Swaps at an antibody interface with a tetratricopeptide repeat protein

The target was a tetratricopeptide repeat protein from Bradyrhizobium diazoefficiens: MARTALDLLELEKLALGAMNAGHLKEAAALYAEIVALNPGWEHGAALYSLACCYEDLDELTSAEECYRRALSYEPESPTFIGGLASFLHLHGSQS

The starting binder was an antibody Fv: VH: EVKLLESGPGLVQPSQTLSLTCTVSGFSLDVQRFSWVRQPPGKGLEWIAAIRSSGRTQYNSALKSRLSINRDTSKSQVFLKMNSLQTEDTAIYFCTRYVRRDNEIYWGPGTMVTVSS VL: DIQMTQSPPSLSASLGDKVTITCQASQDVFFVLAWYQQKPGKAPRQLIRYVSEPVLGTPSRFSGSGSGRDFSFSISNVASEDIASYYCLQLFPTMTFGAGTKLEIK

The two are predicted to dock like this:
Amino acid sequence: MARTALDLLELEKLALGAMNAGHLKEAAALYAEIVALNPGWEHGAALYSLACCYEDLDELTSAEECYRRALSYEPESPTFIGGLASFLHLHGSQS
Amino acid sequence: EVKLLESGPGLVQPSQTLSLTCTVSGFSLDVQRFSWVRQPPGKGLEWIAAIRSSGRTQYNSALKSRLSINRDTSKSQVFLKMNSLQTEDTAIYFCTRYVRRDNEIYWGPGTMVTVSS
Amino acid sequence: DIQMTQSPPSLSASLGDKVTITCQASQDVFFVLAWYQQKPGKAPRQLIRYVSEPVLGTPSRFSGSGSGRDFSFSISNVASEDIASYYCLQLFPTMTFGAGTKLEIK
């Protein structure tokens, strides 16, 4: 839907701006809104970005969940595989 | 944009302690993994130490006994200390920042440290 | 610590050649592997992230491949501006650089 896609693009622009400014709680809230509207936005990239935000905020359980969900959209993604593997090596499994 | 700038003594004598400072500017509240990487003249790149957003430190095992990495978040500074300097510690020392979202490393311009009598 | 074994230590190529550089990790790095170019007196520039993904601005003649412990980097159609040292880097979870490969043009 063209109007829904425009809303997601605007939210993503705001989320990236918050990330670049180091406003991680704001960025996480914006990515969480993107994921609520379309969990597979950009083939799981929104979930991956959300996982990185949660990890930096020390919300490790939420981070792991988002890393795994992103991977489910692109199971062969080097980015999603590498991100989850690095998280688990650094922090251990939270489940 | 976040910028990294190294500062240090330039010339140091053997057996002394090296103290380096990396000043982070371009104001970002995002405190991420910072590393020191060195390169002796004409040689390859060698990772030295890292400090993560949590404050957890990691060191190159071959150098670990001589190293300390610290930070002062209120001044946006990361520090490296290396004691018992020898001439083979002569190198360009780079401050780096790693961003996992991008899987990219951002480099400072480096500062030359010469260890010589 | 993860060791990165990079080969060859140097290459001599003609303009237009294809060259290939390899790196082998001492353990699985789960695709968290990058390739860097460094010209004398400058900080390294990242060309490739996650084994095979070019970063913004990487010319298309640069490519990477591999998985697990074994990785390759190739320059097709070598140009004079490609004279540099090239390094692999693992970021899982620490940093380890390969020893580097110096590329010269005949």
């Amino acid at each position: 839907m063209a109007r829904t896609a425009l809303d997601l693009l605007e939210l993503e622009k705001l989320a990236l701006g918050a990330m670049n400014a180091g406003h991680l709680k704001e960025a996480a809230a914006l990515y969480a809104e993107i994921v609520a509207l379309n969990p597979g936005w950009e083939h799981g990239a929104a979930l991956y970005s959300l996982a990185c935000c949660y990890e930096d905020l020390d919300e490790l359980t939420s981070a792991e969940e988002c890393y795994r969900r992103a991977l489910s959209y692109e199971p062969e993604s080097p980015t999603f595989i590498g991100g989850l593997a690095s998280f688990l090596h650094l922090h251990g499994s939270q489940s | 944009e976040v910028k990294l700038l190294e500062s240090g003594p330039g010339l140091v004598q053997p057996s002394q302690t090296l103290s380096l400072t990396c000043t982070v500017s371009g104001f970002s509240l995002d405190v991420q993994r910072f590393s020191w990487v060195r390169q002796p003249p004409g040689k390859g790149l060698e990772w030295i130490a890292a400090i993560r957003s949590s404050g957890r430190t990691q060191y190159n095992s071959a150098l670990k006994s001589r190293l300390s990495i610290n930070r002062d978040t209120s001044k946006s500074q990361v520090f490296l200390k290396m004691n018992s300097l020898q001439t083979e510690d002569t190198a360009i020392y780079f401050c780096t920042r790693y961003v996992r979202r991008d899987n990219e490393i951002y480099w400072g311009p480096g500062t030359m440290v010469t260890v010589s009598s | 610590d993860i060791q990165m074994t990079q080969s060859p230590p140097s290459l001599s190529a003609s303009l237009g050649d294809k060259v290939t550089i390899t790196c082998q990790a001492s353990q699985d790095v789960f695709f968290v592997l990058a390739w860097y170019q460094q010209k004398p007196g400058k900080a390294p520039r990242q060309l490739i992230r996650y084994v095979s993904e070019p970063v913004l601005g990487t010319p298309s003649r640069f490519s990477g491949s591999g998985s697990g412990r074994d990785f390759s980097f190739s320059i097709s159609n070598v140009a004079s501006e490609d004279i540099a040292s090239y390094y692999c880097l693992q970021l899982f979870p620490t940093m380890t650089f390969g020893a580097g490969t110096k590329l010269e043009i005949k």

Binder residues are marked HC (heavy chain) or LC (light chain), and all others belong to the target. Numbering is sequential along each chain, following no antibody scheme.

The site was largely helical. The LC loops lay along target P78 to H89, with LC Y50 hydrogen bonding to Y48. HC R100 formed a salt bridge with E55, while HC R101 rested against M19. Every structure and binding outcome here came from prediction, and none was measured. Each trial modified the best design so far, the incumbent.

Trial 1 made the swap LC F92->L, and computed binding went up. In CDR-L3, leucine kept the ring's contacts with target A85, S86 and H89, while LC F30 gained contact with H89. The smaller hydrophobic side chain may have let both loops settle against this helix. This variant became the incumbent.

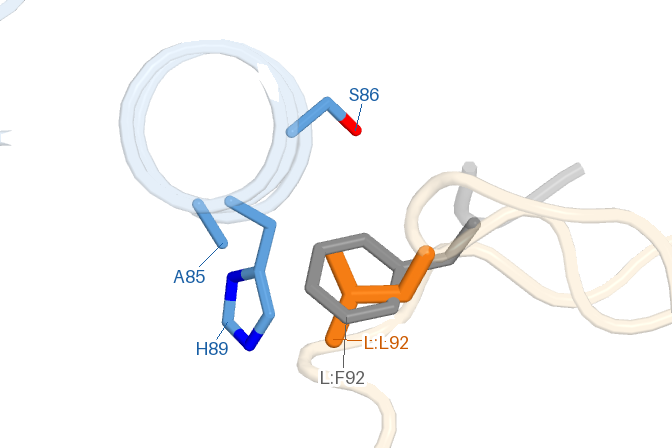
LC F92->L beside target A85, S86 and H89, with the old side chain gray, the new one orange and target residues blue. In every panel, a dashed line is a polar contact in that particular model; the description keeps to bonds found in a majority of the models.

Trial 2 combined HC L29->I + LC Y50->S + LC L92->E, and computed binding went down. HC 29 had no stable contact in either form. Serine lost the tyrosine's hydrogen bond to Y48 and its packing against T79 and G82, while glutamate left A85, S86 and H89 for L90. The binder shifted, and LC F31 lost P78 and I81. Either LC swap could have been responsible.

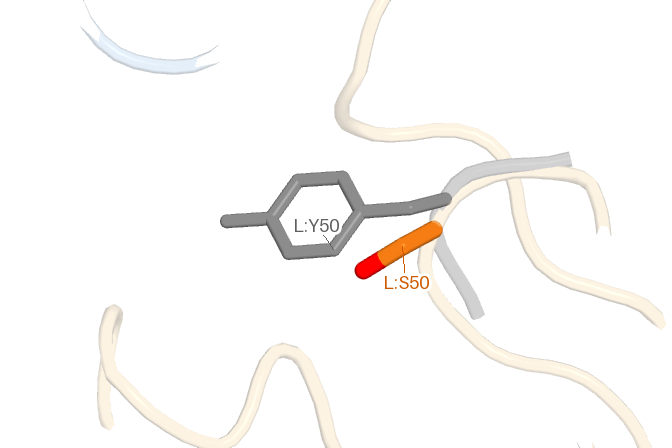
LC Y50->S, with the old binder overlaid on the new pose and no target residue near enough to draw.

In trial 3, LC F30->A sent computed binding down. The CDR-L1 phenylalanine had covered A85 and H89, whereas alanine only grazed A85, and HC R100 lost its hydrogen bond to S86. A methyl group was probably too short to fill this space.

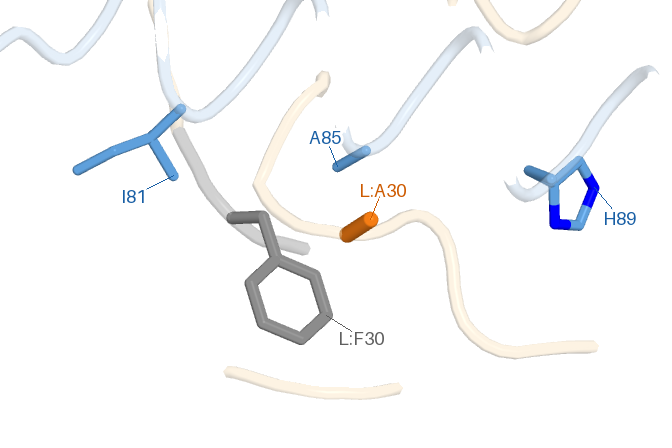
LC F30->A with target I81, A85 and H89.

Trial 4, LC F30->Y, left computed binding about level. Tyrosine covered A85 and H89 just as phenylalanine had, and HC V31 picked up G22. The ring seemed to be the useful part, with the hydroxyl merely tolerated. The incumbent stayed.

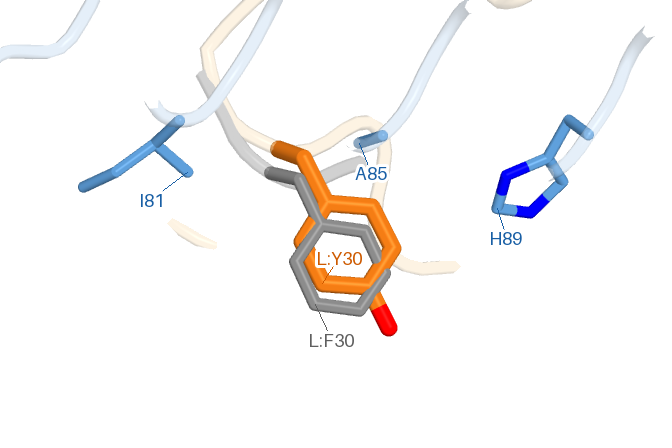
LC F30->Y with target I81, A85 and H89.

Trial 5 paired HC Q58->F + HC R101->M, and computed binding dropped. Glutamine had brushed L90, but phenylalanine found no lasting partner. In CDR-H3, methionine kept the arginine's packing against M19 and C52 and added S49. These contacts did not explain the drop, and neither swap was tested alone.

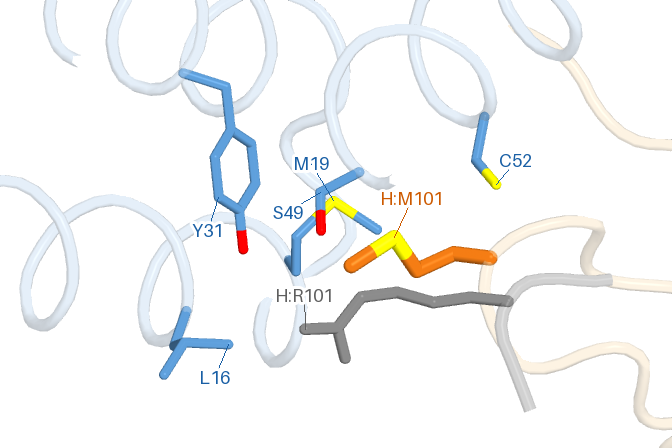
HC R101->M among target L16, M19, Y31, S49 and C52.

With HC R101->L in trial 6, computed binding hardly moved. Leucine retained M19 and C52 and added Y48 and S49. This partly nonpolar patch apparently did not require a positive charge, yet wider contact brought no benefit. Arginine was retained.

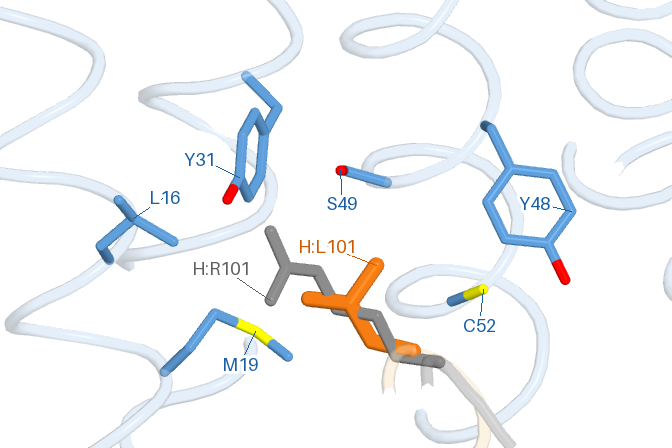
HC R101->L among target L16, M19, Y31, Y48, S49 and C52.

Trial 7 tried LC V32->A, and computed binding went down. Valine had sat against G82, where the lack of a side chain leaves room on the helix surface. Alanine only skimmed S86, and LC L92 lost A85. New contacts with D58, including a salt bridge from HC R56, did not compensate, suggesting that valine's bulk mattered.

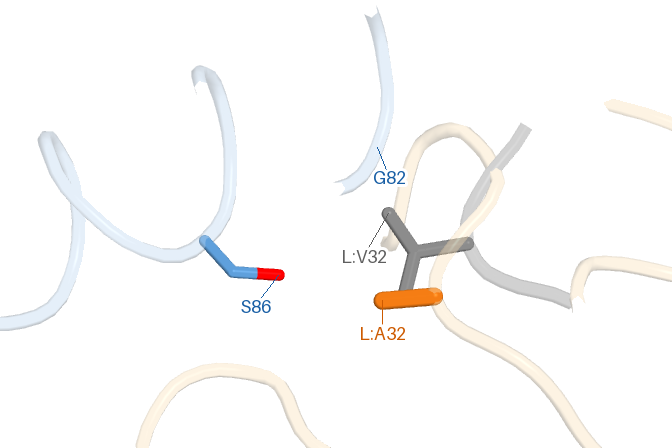
LC V32->A near target G82 and S86.

In trial 8, LC F30->L lowered computed binding. Leucine held A85 but missed H89, although HC R100 gained packing against E55. Together with the alanine and tyrosine results, this suggested that a flat aromatic ring suited LC 30 better than hydrophobicity alone.

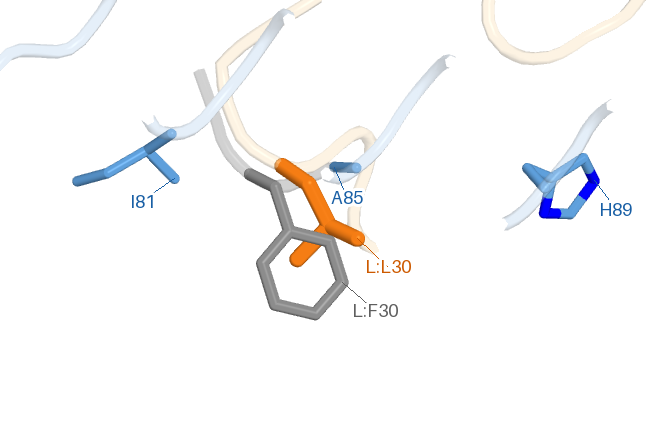
LC F30->L with target I81, A85 and H89.

Trial 9 combined HC S53->A + LC F31->L + LC L91->V, and computed binding fell sharply. Beforehand, LC F31 had lain against P78 and I81, while HC S53 and LC L91 had only grazed D56 and S86, respectively. The variant could not be placed reliably, so its contacts were unknown. Losing the ring was a plausible but unproven cause.

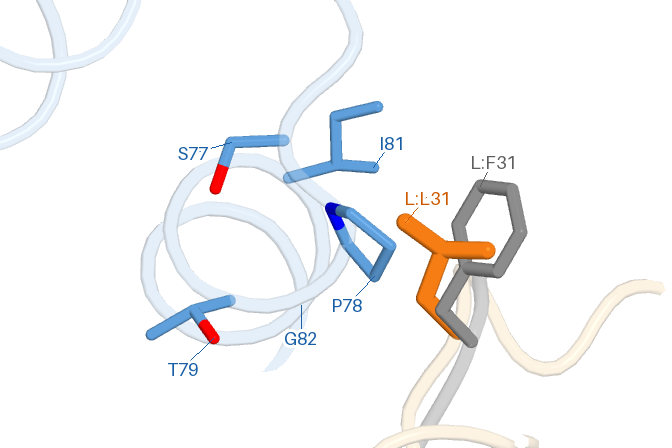
LC F31->L, overlaid on the earlier pose, with target S77, P78, T79, I81 and G82.

Trial 10 paired HC S53->N + LC F31->Y, and computed binding rose. In CDR-H2, asparagine turned serine's marginal contact with D56 into a hydrogen bond to its backbone, as a longer amide side chain can. Tyrosine preserved ring packing against P78 and I81. The new bond offered an explanation, but the credit could not be divided. Both swaps entered the incumbent.

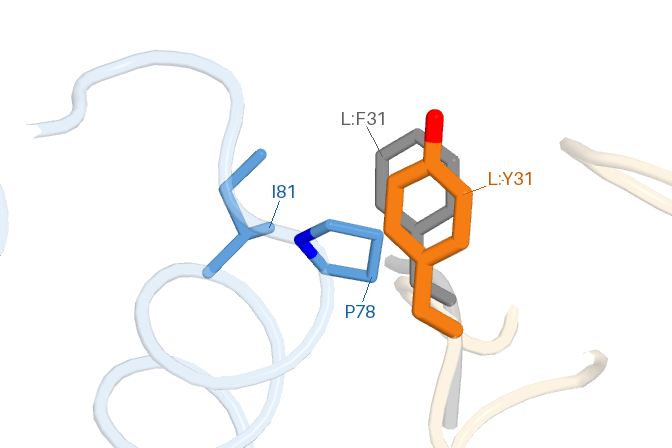
LC F31->Y beside target P78 and I81.

After LC P93->G in trial 11, computed binding went up. Proline had pressed against H89 and L90, which glycine scarcely reached. Also lost were the contacts of HC R52 with L90 and LC F30 with H89, and the hydrogen bond from LC E53 to T79. However, the backbone of LC L92 gained a hydrogen bond to S86. Glycine's flexibility may have allowed that bond, outweighing the losses. The swap was kept.

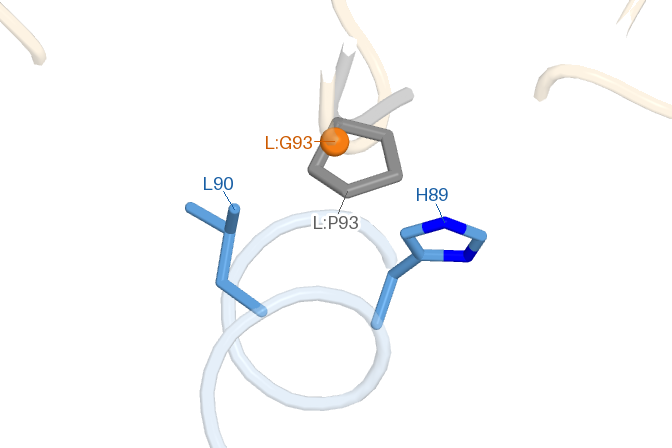
LC P93->G beside target H89 and L90.

Trial 12, HC S54->K + LC T94->K, left computed binding essentially unchanged. HC K54 lay against D58, which serine had only brushed, but formed no salt bridge. LC 94 made no stable contact either way. HC N53 and HC R100 gained contacts with E55, while LC Y50 lost G82, perhaps an even trade. Neither swap was adopted here.

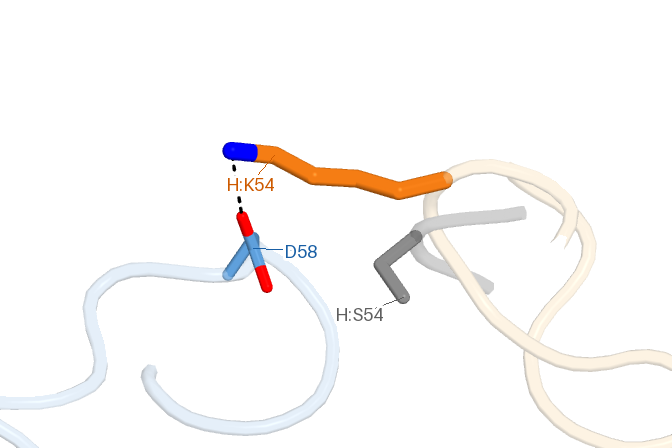
HC S54->K beside target D58.

In trial 13, HC V31->Y made little difference to computed binding. Valine in CDR-H1 had lacked a steady partner, whereas tyrosine reached the hydrophobic L24 and L57. LC Y50 again lost G82, which may have offset the added packing. The incumbent stood.

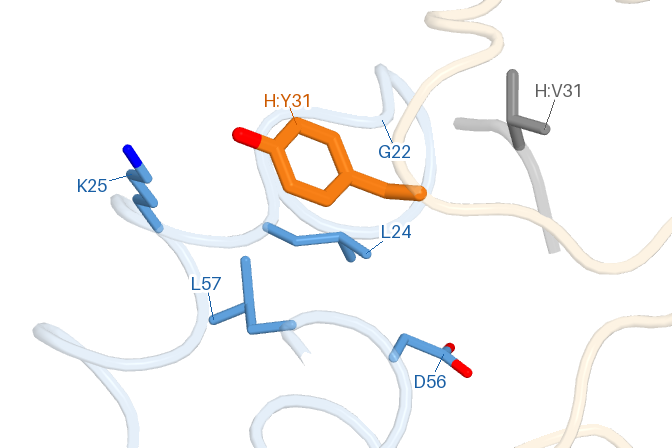
HC V31->Y with target G22, L24, K25, D56 and L57.

Trial 14 combined LC F30->I + LC Y31->W + LC Y50->S, and computed binding went down steeply. Isoleucine still met A85, and tryptophan still met P78 and I81. Serine, however, lost the Y48 hydrogen bond and G82, and hardly reached P78 or T79. HC R100 lost its bond to S86, and new salt bridges from HC R52 to E55 and HC R56 to D58 did not make up the difference. As in trial 2, removing LC Y50 was a likely cause, though it was never isolated.

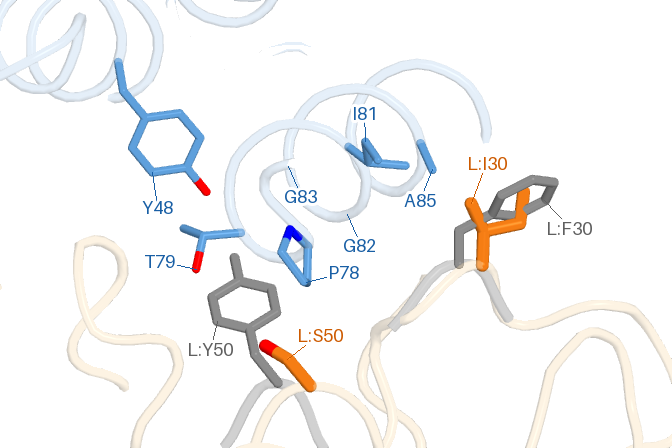
LC Y50->S and LC F30->I with target Y48, P78, T79, I81, G82, G83 and A85.

Trial 15 combined HC S28->P + HC V31->Y + HC S54->K, and computed binding went up. Proline settled against G22 in a target loop that serine had only skimmed. Tyrosine covered L24, D56 and L57, and lysine lay against D58. HC F27 gained N20, the HC Q32 backbone hydrogen bonded to D56, and HC N53 bonded to the E55 backbone, although LC Y50 lost G82. The tyrosine and lysine had brought no gain in earlier trials, so proline may have stiffened CDR-H1 in a shape that let them contribute. Without a trial of proline alone, the credit belonged to the set, and all were kept.

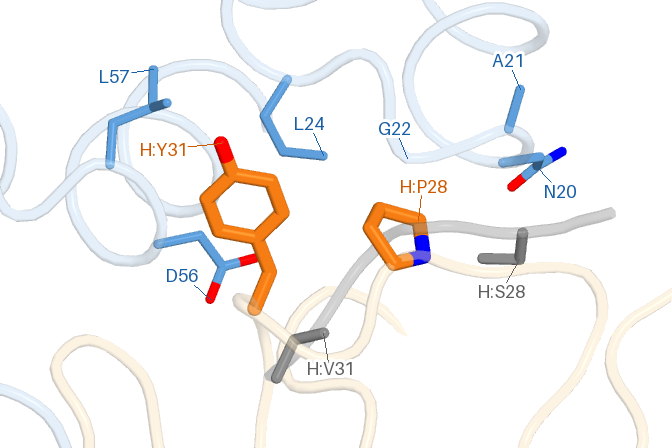
HC V31->Y and HC S28->P with target N20, A21, G22, L24, D56 and L57.

The design from trial 15 was the best overall: VH: EVKLLESGPGLVQPSQTLSLTCTVSGFPLDYQRFSWVRQPPGKGLEWIAAIRNKGRTQYNSALKSRLSINRDTSKSQVFLKMNSLQTEDTAIYFCTRYVRRDNEIYWGPGTMVTVSS VL: DIQMTQSPPSLSASLGDKVTITCQASQDVFYVLAWYQQKPGKAPRQLIRYVSEPVLGTPSRFSGSGSGRDFSFSISNVASEDIASYYCLQLLGTMTFGAGTKLEIK

It carried HC S28->P + HC V31->Y + HC S53->N + HC S54->K + LC F31->Y + LC F92->L + LC P93->G. Its computed binding was far above that of the start, and its interface was predicted with confidence.

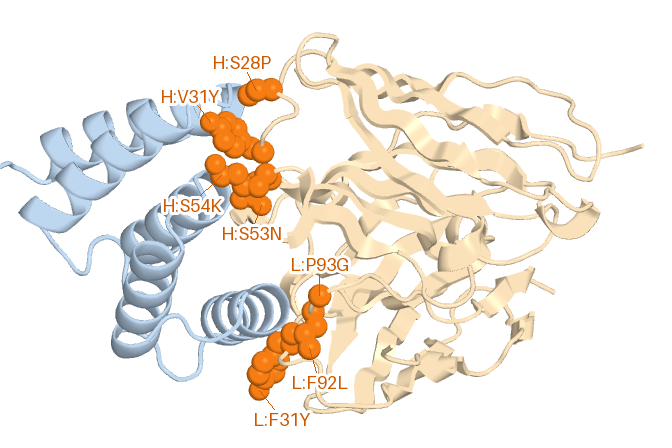
The final complex, with the target pale blue, the binder pale orange and side chains that differ from the start as orange spheres.

Along target P78 to H89, the predictions favored close, mostly nonpolar packing: aromatic rings at LC 30 and LC 31, valine at LC 32 over G82, and tyrosine at LC 50 reaching Y48. In CDR-L3 they preferred leucine at LC 92 followed by glycine, with a backbone hydrogen bond to S86.

Around the acidic E55, D56 and D58, they favored a design with salt bridges from HC R100 and HC R56 and with HC N53 bonding to the target backbone. HC P28, HC Y31 and HC K54 were favored as a group, spanning G22, L24, L57 and D58. HC 101 accepted either arginine or leucine against M19 and C52.

The predictions argued against alanine or leucine at LC 30 and alanine at LC 32. Less certainly, because the swaps came in combinations, they also disfavored removing the rings at LC 31 or LC 50 and placing an acid at LC 92.